Client: Which surface of the target does this binder cover? The target is a putative polyketide cyclase, possibly one domain of a longer protein, and the binder is a nanobody. Both are numbered sequentially along the chain.
Target sequence: MAGHTENEITIAAPVDLVWDMTNDLERWPELFSEYASCEVLSREANTVTFRLTMHPDENGKVWSWVSERTADREKLVVRARRVETGPFEYMNIVWEYEETPDGTRMHWTQDFAMKPDAPVDDAGMTDIINRNSPIQMALIRDRIEEVSCTTP
Starting nanobody: QVQLQESGGGLVQAGDSLRLSCAASGRTIRYLIMGWFRQAPGKEREFVAASNARAKYADSVKGRFTISRNNAKNTVYLQMNSLKPEDTAVYYCVARDIWARGAVTPPETWSYWGQGTQVTVSS

Co-folded model of the target and the binder:
Amino acid sequence: MAGHTENEITIAAPVDLVWDMTNDLERWPELFSEYASCEVLSREANTVTFRLTMHPDENGKVWSWVSERTADREKLVVRARRVETGPFEYMNIVWEYEETPDGTRMHWTQDFAMKPDAPVDDAGMTDIINRNSPIQMALIRDRIEEVSCTTP
Amino acid sequence: QVQLQESGGGLVQAGDSLRLSCAASGRTIRYLIMGWFRQAPGKEREFVAASNARAKYADSVKGRFTISRNNAKNTVYLQMNSLKPEDTAVYYCVARDIWARGAVTPPETWSYWGQGTQVTVSS
């Protein structure tokens, strides 16, 4: 059985600011606590190929992989996939942004399947993603809202 | 590198309105926080307004001045209503990166400065 997650947050900021900051890939270590680096490898039209590297896990292991990401600013949608799939058979991601009266709703969808020999199965990875994504989304929200709350 | 060029300054009477413009080049203002400072003769540079996710104003101008922007023209504006002689100053357009941290009121937190435009309000 494949894995599927959906997580969302409302950010009290205009959609253009949310889009611009969350799609500035080389700044992702300032938005996500999990990523040590994000390195752009190539750009072709609206598609970016990039390497993500996480901070070491509790066993000292450093996870790193290449992904591909295509951004559609007019539809406020980003589609991404792992190119180096690692423990996944596939990992496909959709980010969607919507203007709301309270700011911007940011919605993340992940569709995946784990390889048979992966250290966790689909259900285990689903639990990990659903625990981690809300934490990362709240950090992103707080960082973006800091721009609007720069007071004396 | 960002270059900022103010325009619209001049001599007006107390109670009049004036609109300042600031044309930016080098980078799109979409990725910048834009603002205005002013410096009266013999005084320190004073924060006037900043345009970020929300507009922020100095207490002395709140309700009278409005900052706005046109990203397509890469231009920011300061609409100044109900002008007082105390508003007489050189007005500077300022900019900084949206990723920059820190309060907007200290002048040292701003990376880019225009040449300034004189506003004189006579009684």
């Amino acid at each position: 059985m494949a894995g599927h997650t959906e997580n969302e947050i409302t950010i009290a900021a205009p959609v253009d600011l949310v889009w611009d900051m969350t799609n500035d890939l080389e700044r992702w270590p300032e938005l996500f606590s999990e990523y040590a680096s994000c390195e752009v490898l190539s750009r072709e039209a609206n598609t970016v190929t990039f390497r993500l590297t996480m901070h070491p896990d509790e066993n000292g292991k450093v996870w790193s992989w290449v992904s591909e990401r295509t951004a559609d600013r007019e539809k406020l949608v980003v589609r991404a996939r792992r190119v180096e799939t690692g423990p996944f058979e596939y990992m496909n991601i959709v980010w969607e942004y919507e203007e709301t009266p309270d700011g911007t709703r940011m919605h993340w969808t992940q569709d995946f399947a784990m390889k048979p020999d992966a250290p966790v199965d689909d259900a285990g990875m689903t639990d990990i993603i659903n625990r981690n994504s809300p934490i990362q989304m709240a950090l992103i929200r707080d960082r973006i809202e800091e721009v609007s709350c720069t007071t004396p | 590198q960002v270059q900022l060029q103010e325009s619209g300054g001049g001599l007006v009477q107390a109670g009049d309105s004036l609109r300042l413009s600031c044309a930016a080049s080098g980078r799109t203002i979409r990725y910048l926080i834009m603002g205005w400072f002013r410096q009266a003769p013999g005084k320190e540079r004073e924060f006037v307004a900043a345009s970020n996710a929300r507009a922020k104003y100095a207490d002395s101008v709140k309700g009278r001045f409005t900052i706005s922007r046109n990203n397509a023209k890469n231009t920011v504006y300061l609409q100044m209503n109900s002008l007082k002689p105390e508003d007489t100053a050189v007005y500077y357009c300022v900019a900084r990166d949206i990723w920059a941290r820190g309060a907007v009121t200290p002048p040292e937190t701003w990376s880019y400065w225009g040449q300034g435009t004189q506003v004189t309000v006579s009684s």

Consultant: It covers a patch built from two helical stretches and the loops beside them. One stretch supplies the target's D16, L17, D20, M21, R27, E30 and L31; the other supplies R143, E146 and V147, leading into S148 and C149. The patch mixes greasy spots with acids and a few arginines. In the starting model, the binder's W99, in CDR3, lies over M21, D24, R27, E30 and L31. R101 pairs with E146, R30 in CDR1 pairs with D20, and N52 in CDR2 hydrogen-bonds to the backbone of V147. Structures and binding outcomes here are all model outputs; none is a measurement.

Client: The first round joins a CDR1 edit to a CDR3 edit, Y31->R/A103->K. How do you characterise its binding outcome?

Consultant: Improved binding, by a plain predicted margin, so both edits enter the parent sequence. Y31 sits against the target's D20, and R31 still does, now with a positive charge near an acid. A103 only grazes T151 and P152, while the longer K103 rests on P152. Charge attraction at D20 probably helps, but the two edits are not separated.

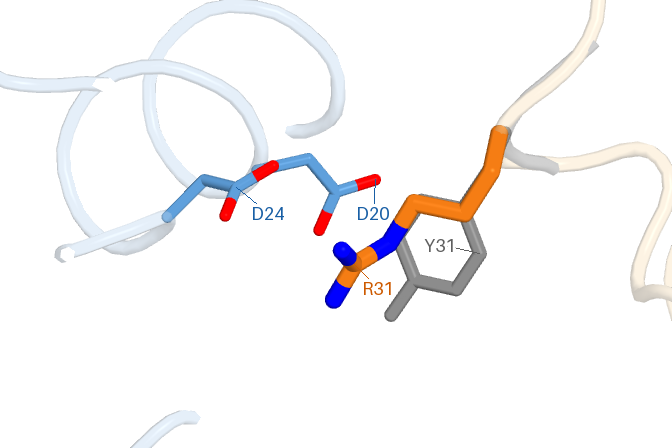
Y31->R beside the target's D20 and D24, with the old side chain in gray, the new one in orange and the target's residues in blue. Each close-up shows one of several predicted models, with close polar atoms joined by dashes; a bond that most other predictions lack is treated as absent in the text.

Client: Next is W99->F, alone, in CDR3. Does it leave the binder holding the target any differently from the parent sequence?

Consultant: Yes, more weakly, according to the prediction, and W99 stays. F99 keeps the contact with M21, R27, E30 and L31, and its backbone still hydrogen-bonds to R143. What goes is the contact and hydrogen bond with D24. A likely reason is that phenylalanine is smaller and its side chain cannot hydrogen-bond.

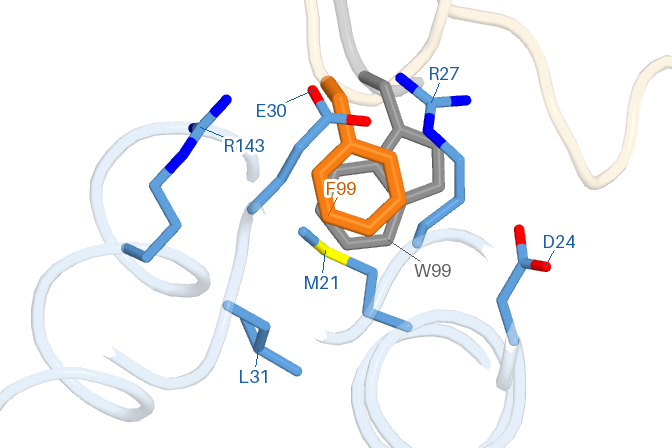
W99->F among the target's M21, D24, R27, E30, L31 and R143.

Client: Now a triple: N52->I/A53->Q in CDR2 with R101->F in CDR3. Is the modelled complex more or less stable?

Consultant: Far less stable, as predicted, and the parent sequence is unchanged. The model finds no dependable way to dock this variant, so there are no new contacts to read. In the parent, N52 hydrogen-bonds to V147's backbone, A53 touches P14 and S148, and R101 pairs with E146. Isoleucine cannot make that hydrogen bond and phenylalanine carries no charge, which may explain the loss, though no single edit can be blamed.

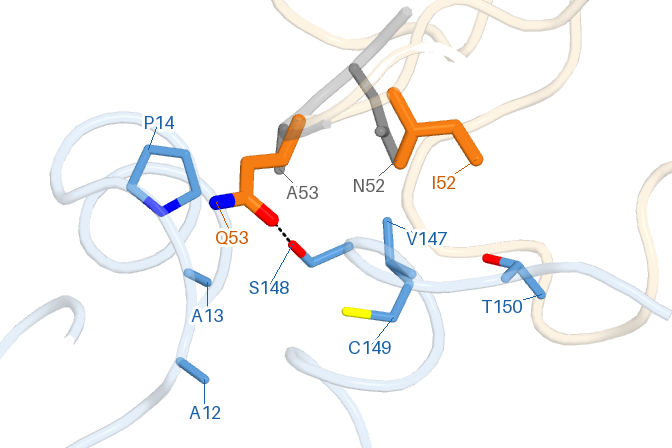
N52->I and A53->Q near the target's A12, A13, P14, V147, S148, C149 and T150.

Client: W99 comes up again, this time as W99->E. What is the binding outcome?

Consultant: Impaired binding, predicted to be far worse than the parent sequence, which keeps W99. Again no reliable docked arrangement emerges. Glutamate replaces a broad aromatic surface with a small negative charge, in a spot lined by M21 and L31 and close to the acids D24 and E30. Lost greasy contact and charge repulsion are the probable causes.

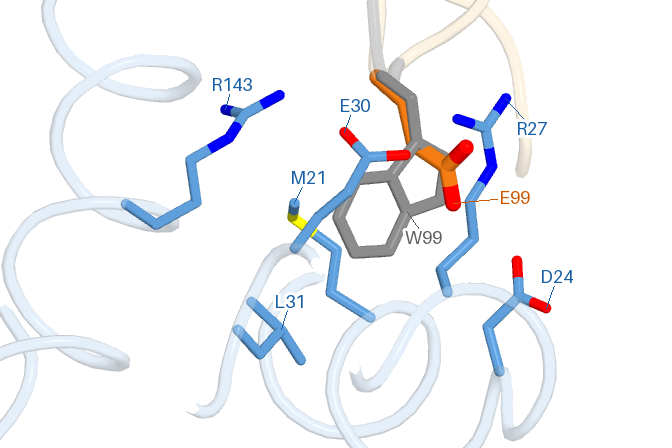
W99->E laid onto the earlier design's pose, near the target's M21, D24, R27, E30, L31 and R143.

Client: The next round is A53->Y/W99->F/T105->F, one edit in CDR2 and two in CDR3. Does it change how the binder holds the target?

Consultant: Yes, more weakly in the prediction, so none of the three is kept. Y53 gains a good deal: it reaches P14, D16 and L17 and hydrogen-bonds to D20. F99 keeps M21, R27 and E30 but loses D24 and L31. T105 has no lasting contact with the target, and F105 merely brushes P152. The contacts show gains and losses without saying which edit decides the result.

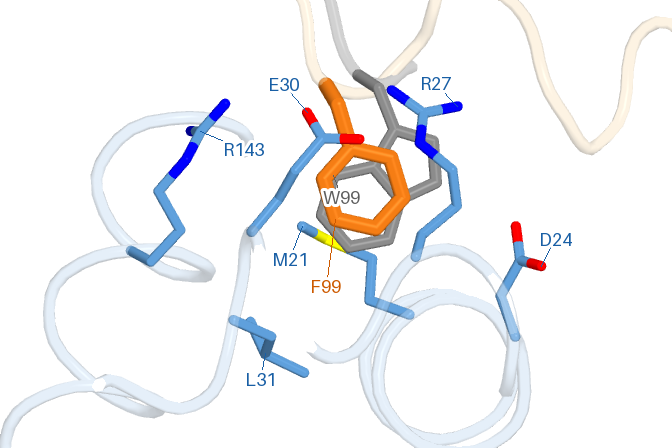
W99->F, from the triple edit, near the target's M21, D24, R27, E30, L31 and R143.

Client: Then R31->Y/A53->E/R101->N, which touches all three CDRs. More stable or less?

Consultant: Much less stable, by prediction, and the parent sequence stands. No trustworthy docking is found. The edits remove positive charge at 31, beside D20, and at 101, beside E146, and add a negative one at 53. With acids on this surface, that shift in charge is a reasonable suspect, but the three edits are not told apart.

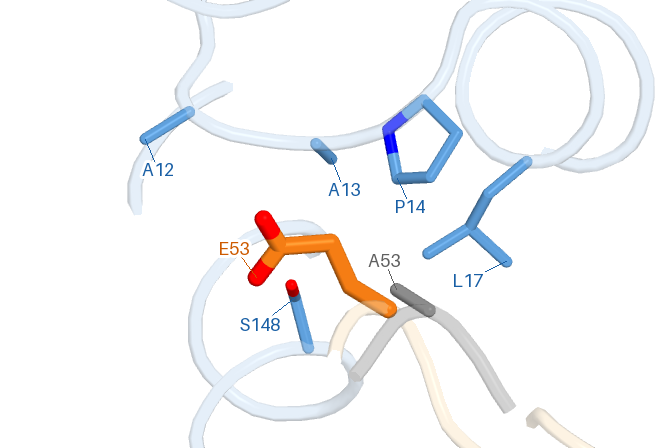
A53->E laid onto the earlier design's pose, near the target's A12, A13, P14, L17 and S148.

Client: How do you characterise W99->F/V104->I, both in CDR3?

Consultant: Impaired binding, a plain predicted step down, and neither edit is carried forward. F99 behaves as it does alone: it holds M21, R27, E30 and L31 and gives up D24. V104 has no steady partner, and I104 only skims T150. The lost D24 contacts probably matter here too, with little from I104 to offset them.

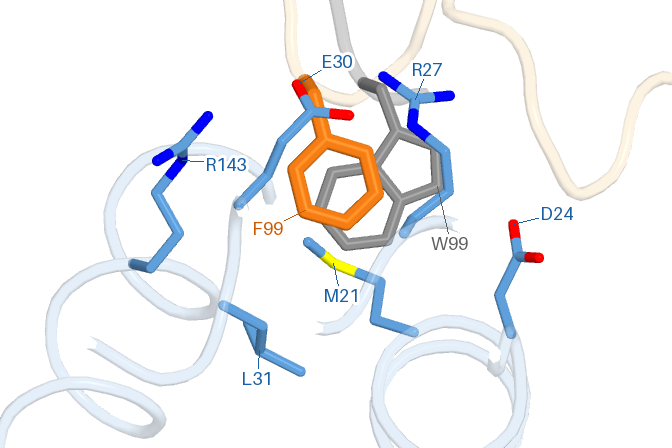
W99->F, from the double edit, near the target's M21, D24, R27, E30, L31 and R143.

Client: Next, R54->V in CDR2 with R101->M in CDR3. Does the binder hold the target differently?

Consultant: Yes, far more weakly, the model predicts, so both arginines stay. No convincing complex forms. R54 has only light contact with A12 and S148, whereas R101 lies along R143 and forms a salt bridge with E146. Methionine can still offer greasy contact but not that charge pairing, which is a likely part of the loss.

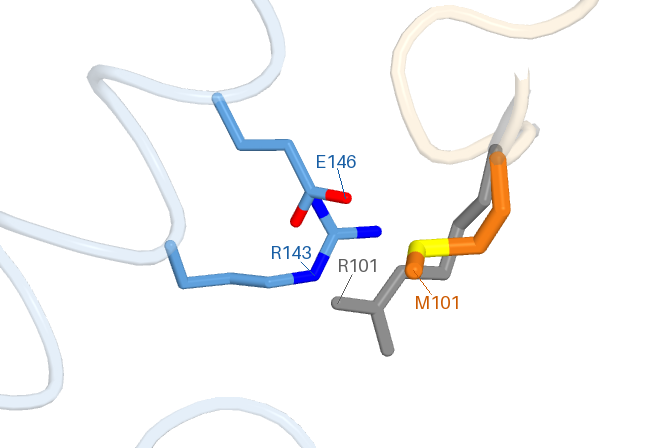
R101->M laid onto the earlier design's pose, near the target's R143 and E146.

Client: Two CDR1 edits follow, R30->L/R31->K. Is the complex more or less stable?

Consultant: Far less stable, as modelled, and the parent sequence is retained. The docking is not dependable. R30 forms a salt bridge with D20, although the target's R73 is close enough to repel it, and R31 sits against D20 as well. K31 keeps its positive charge but L30 does not, so the missing charge at 30 is the likelier weakness, though still an inference from a pair.

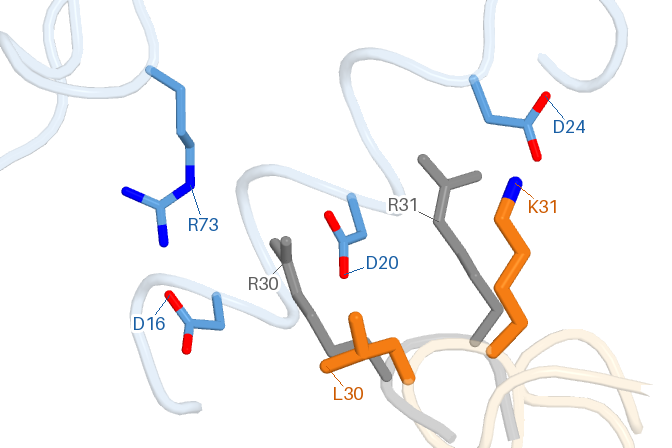
R30->L and R31->K near the target's D16, D20, D24 and R73.

Client: What if position 30 becomes small and polar instead, as R30->S/R31->K?

Consultant: Impaired binding, again predicted to be far worse, with no change to the parent sequence. The model still cannot place the binder reliably. Serine is polar but uncharged, so it cannot replace R30's salt bridge with D20. That fits the leucine result, but R31->K is present both times and may contribute.

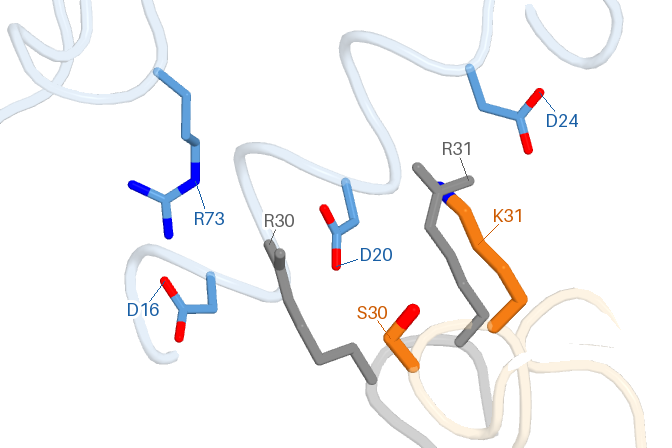
R30->S and R31->K near the target's D16, D20, D24 and R73.

Client: Now a CDR3 triple, D97->Q/I98->V/V104->E. Any difference from the parent sequence?

Consultant: Yes, the predicted binding is much weaker, and the triple is dropped. No firm docking results. In the parent, D97 comes near R27 and I98 lightly meets L17, M21 and V147, while V104 has no steady contact. The edits remove one negative charge near R27 and put another where a greasy side chain was. Either could hurt, and the contacts do not settle it.

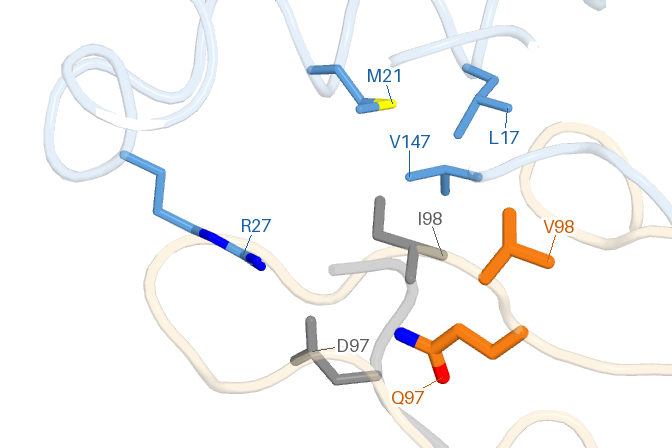
D97->Q and I98->V near the target's L17, M21, R27 and V147.

Client: Next is A53->Y/W99->F, without any edit at 105. More or less stable?

Consultant: More stable, by a plain predicted margin, and both edits join the parent sequence. Y53 lies against D16 and L17 and hydrogen-bonds to D20. F99 this time keeps D24 along with M21, R27, E30 and L31, and D97 forms a salt bridge with R27. Since W99->F alone is predicted to weaken binding, Y53 appears to be what makes F99 acceptable, probably through its added aromatic surface and hydrogen bond. The earlier triple differs only by T105->F, which counts against that edit.

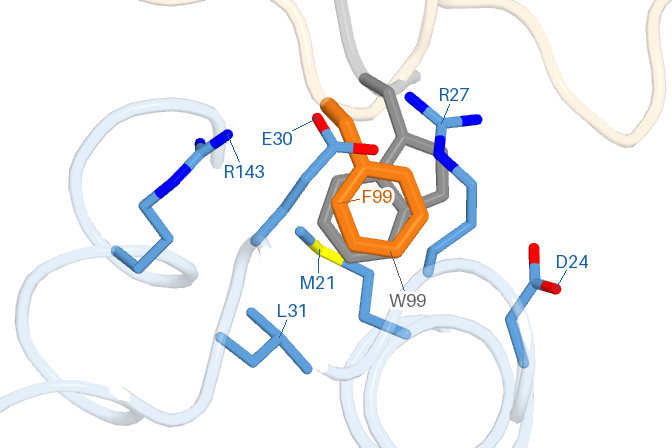
W99->F, from the pair with A53->Y, near the target's M21, D24, R27, E30, L31 and R143.

Client: V104->I now returns as a single edit on this new parent. What is the outcome?

Consultant: Improved binding, and by a large predicted margin, so I104 is carried forward. V104 only grazes V147, while I104 settles firmly against it. The extra carbon probably fills greasy space better. Nearby, R54 gains contact with T150 and T151, and the backbones of A55 and T151 hydrogen-bond.

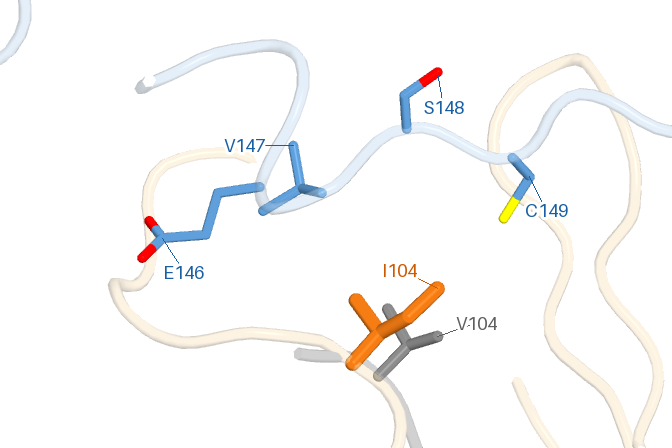
V104->I near the target's E146, V147, S148 and C149.

Client: Does T105->F, alone in CDR3, alter the hold on the target?

Consultant: Yes, it makes it far weaker in the prediction, and T105 stays. The model loses its reliable docking. T105 has no steady contact to lose, so the contacts do not explain the drop. The bulk of phenylalanine may be poorly tolerated here.

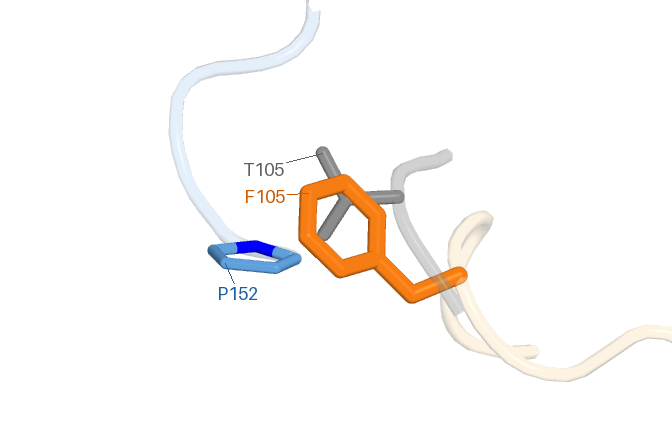
T105->F near the target's P152.

Client: And R96->K/T105->F/P106->D, also in CDR3: more or less stable?

Consultant: Far less stable, as predicted, and the parent sequence holds. F105 does reach P152, yet N52 and R54 lose C149, and the A55 hydrogen bond with T151 disappears. R96 only skims V147, and K96 has no steady contact; position 106 has none before or after. T105->F is the leading suspect, given its result alone, but the other two are not cleared.

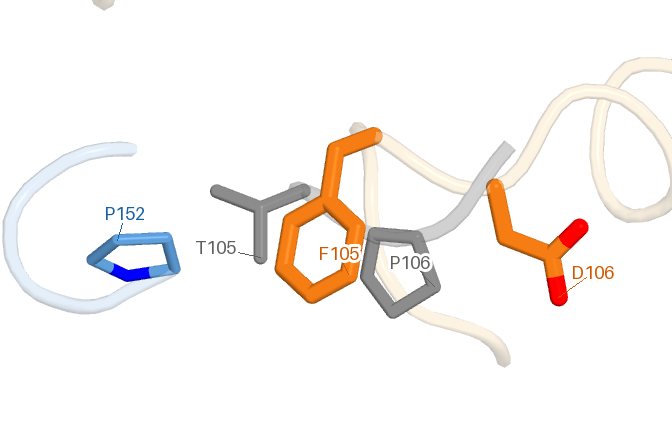
T105->F and P106->D near the target's P152.

Client: How do you characterise A100->S/T105->F/P106->D?

Consultant: Impaired binding, far below the parent sequence in the prediction, so nothing is kept. S100 touches R143 and V147 as lightly as A100 does, and neither 105 nor 106 gains a steady contact. R54 loses C149 and T151, and the A55 hydrogen bond goes again. F105 is once more the shared feature, and its bulk is a plausible cause.

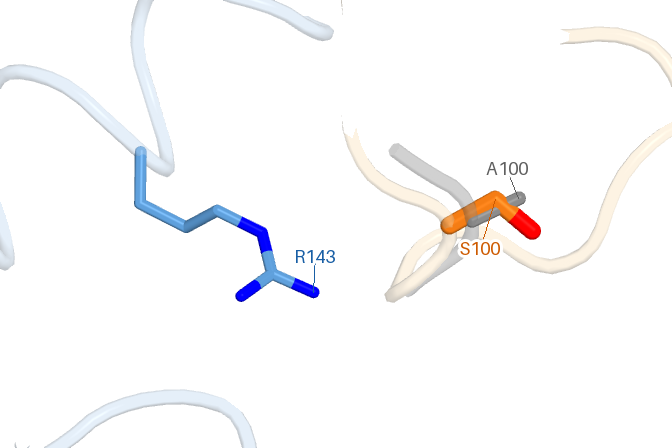
A100->S near the target's R143.

Client: Next, A55->V in CDR2 with R96->K and W110->Y in CDR3. Does the binder hold the target differently?

Consultant: Yes, more strongly, by a plain predicted margin, and all three edits are carried forward. The contacts do not account for it well. V55 gives up the hydrogen bonding with T151 and only brushes C149, R54 loses T150 and T151, and positions 96 and 110 have no steady contact. The visible gain is I104 reaching C149. So the T151 hydrogen bond seems dispensable, and credit stays with the trio.

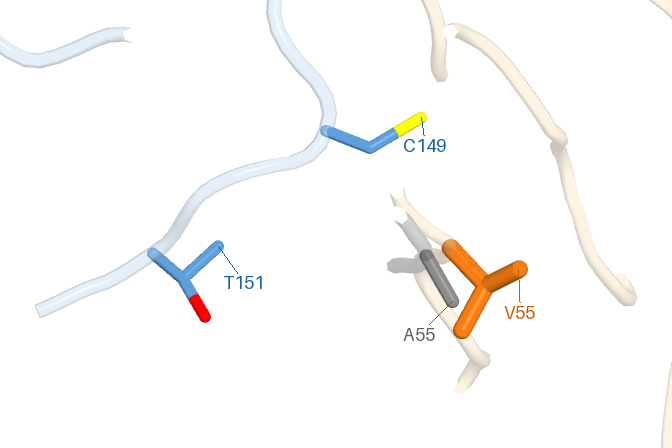
A55->V near the target's C149 and T151.

Client: Which sequence is best overall?

Consultant: The one from that last round, predicted to bind far better than the start. It combines Y31->R, A53->Y, A55->V, R96->K, W99->F, A103->K, V104->I and W110->Y.
Final nanobody: QVQLQESGGGLVQAGDSLRLSCAASGRTIRRLIMGWFRQAPGKEREFVAASNYRVKYADSVKGRFTISRNNAKNTVYLQMNSLKPEDTAVYYCVAKDIFARGKITPPETYSYWGQGTQVTVSS

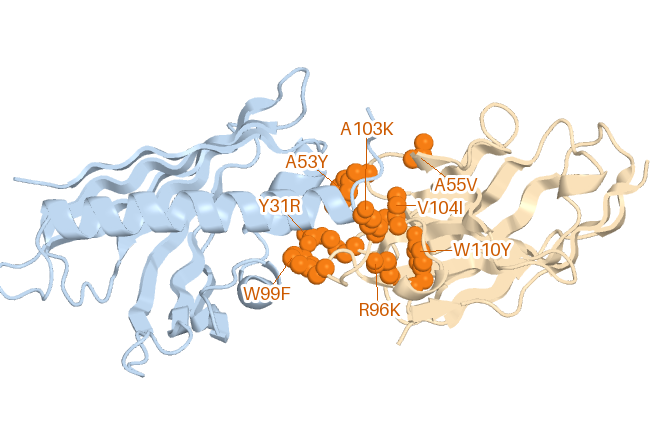
The whole final complex, with the target in pale blue, the binder in pale orange and the side chains that differ from the start as orange spheres.

Client: So what does this target want from a binder?

Consultant: The predictions favor an aromatic side chain at 99, over M21, R27 and E30. Tryptophan beats phenylalanine when 53 is alanine, phenylalanine works well once 53 is tyrosine, and glutamate fails. Tyrosine suits 53, where it meets D16, L17 and D20. Isoleucine suits 104, against V147 and C149, at least once Y53 and F99 are in place.

Around these, charge and polarity should match the target. Arginine at 31 faces D20 and D24, arginine at 101 pairs with E146, aspartate at 97 pairs with R27, and asparagine at 52 holds V147's backbone. Replacing R101, D97 or N52 goes badly each time, but always alongside other edits, so their individual weight is unproven. The same caution applies to R30, whose losses always come with R31->K.

The clearest things to avoid are a negative charge at 99 and phenylalanine at 105, each predicted to be harmful on its own.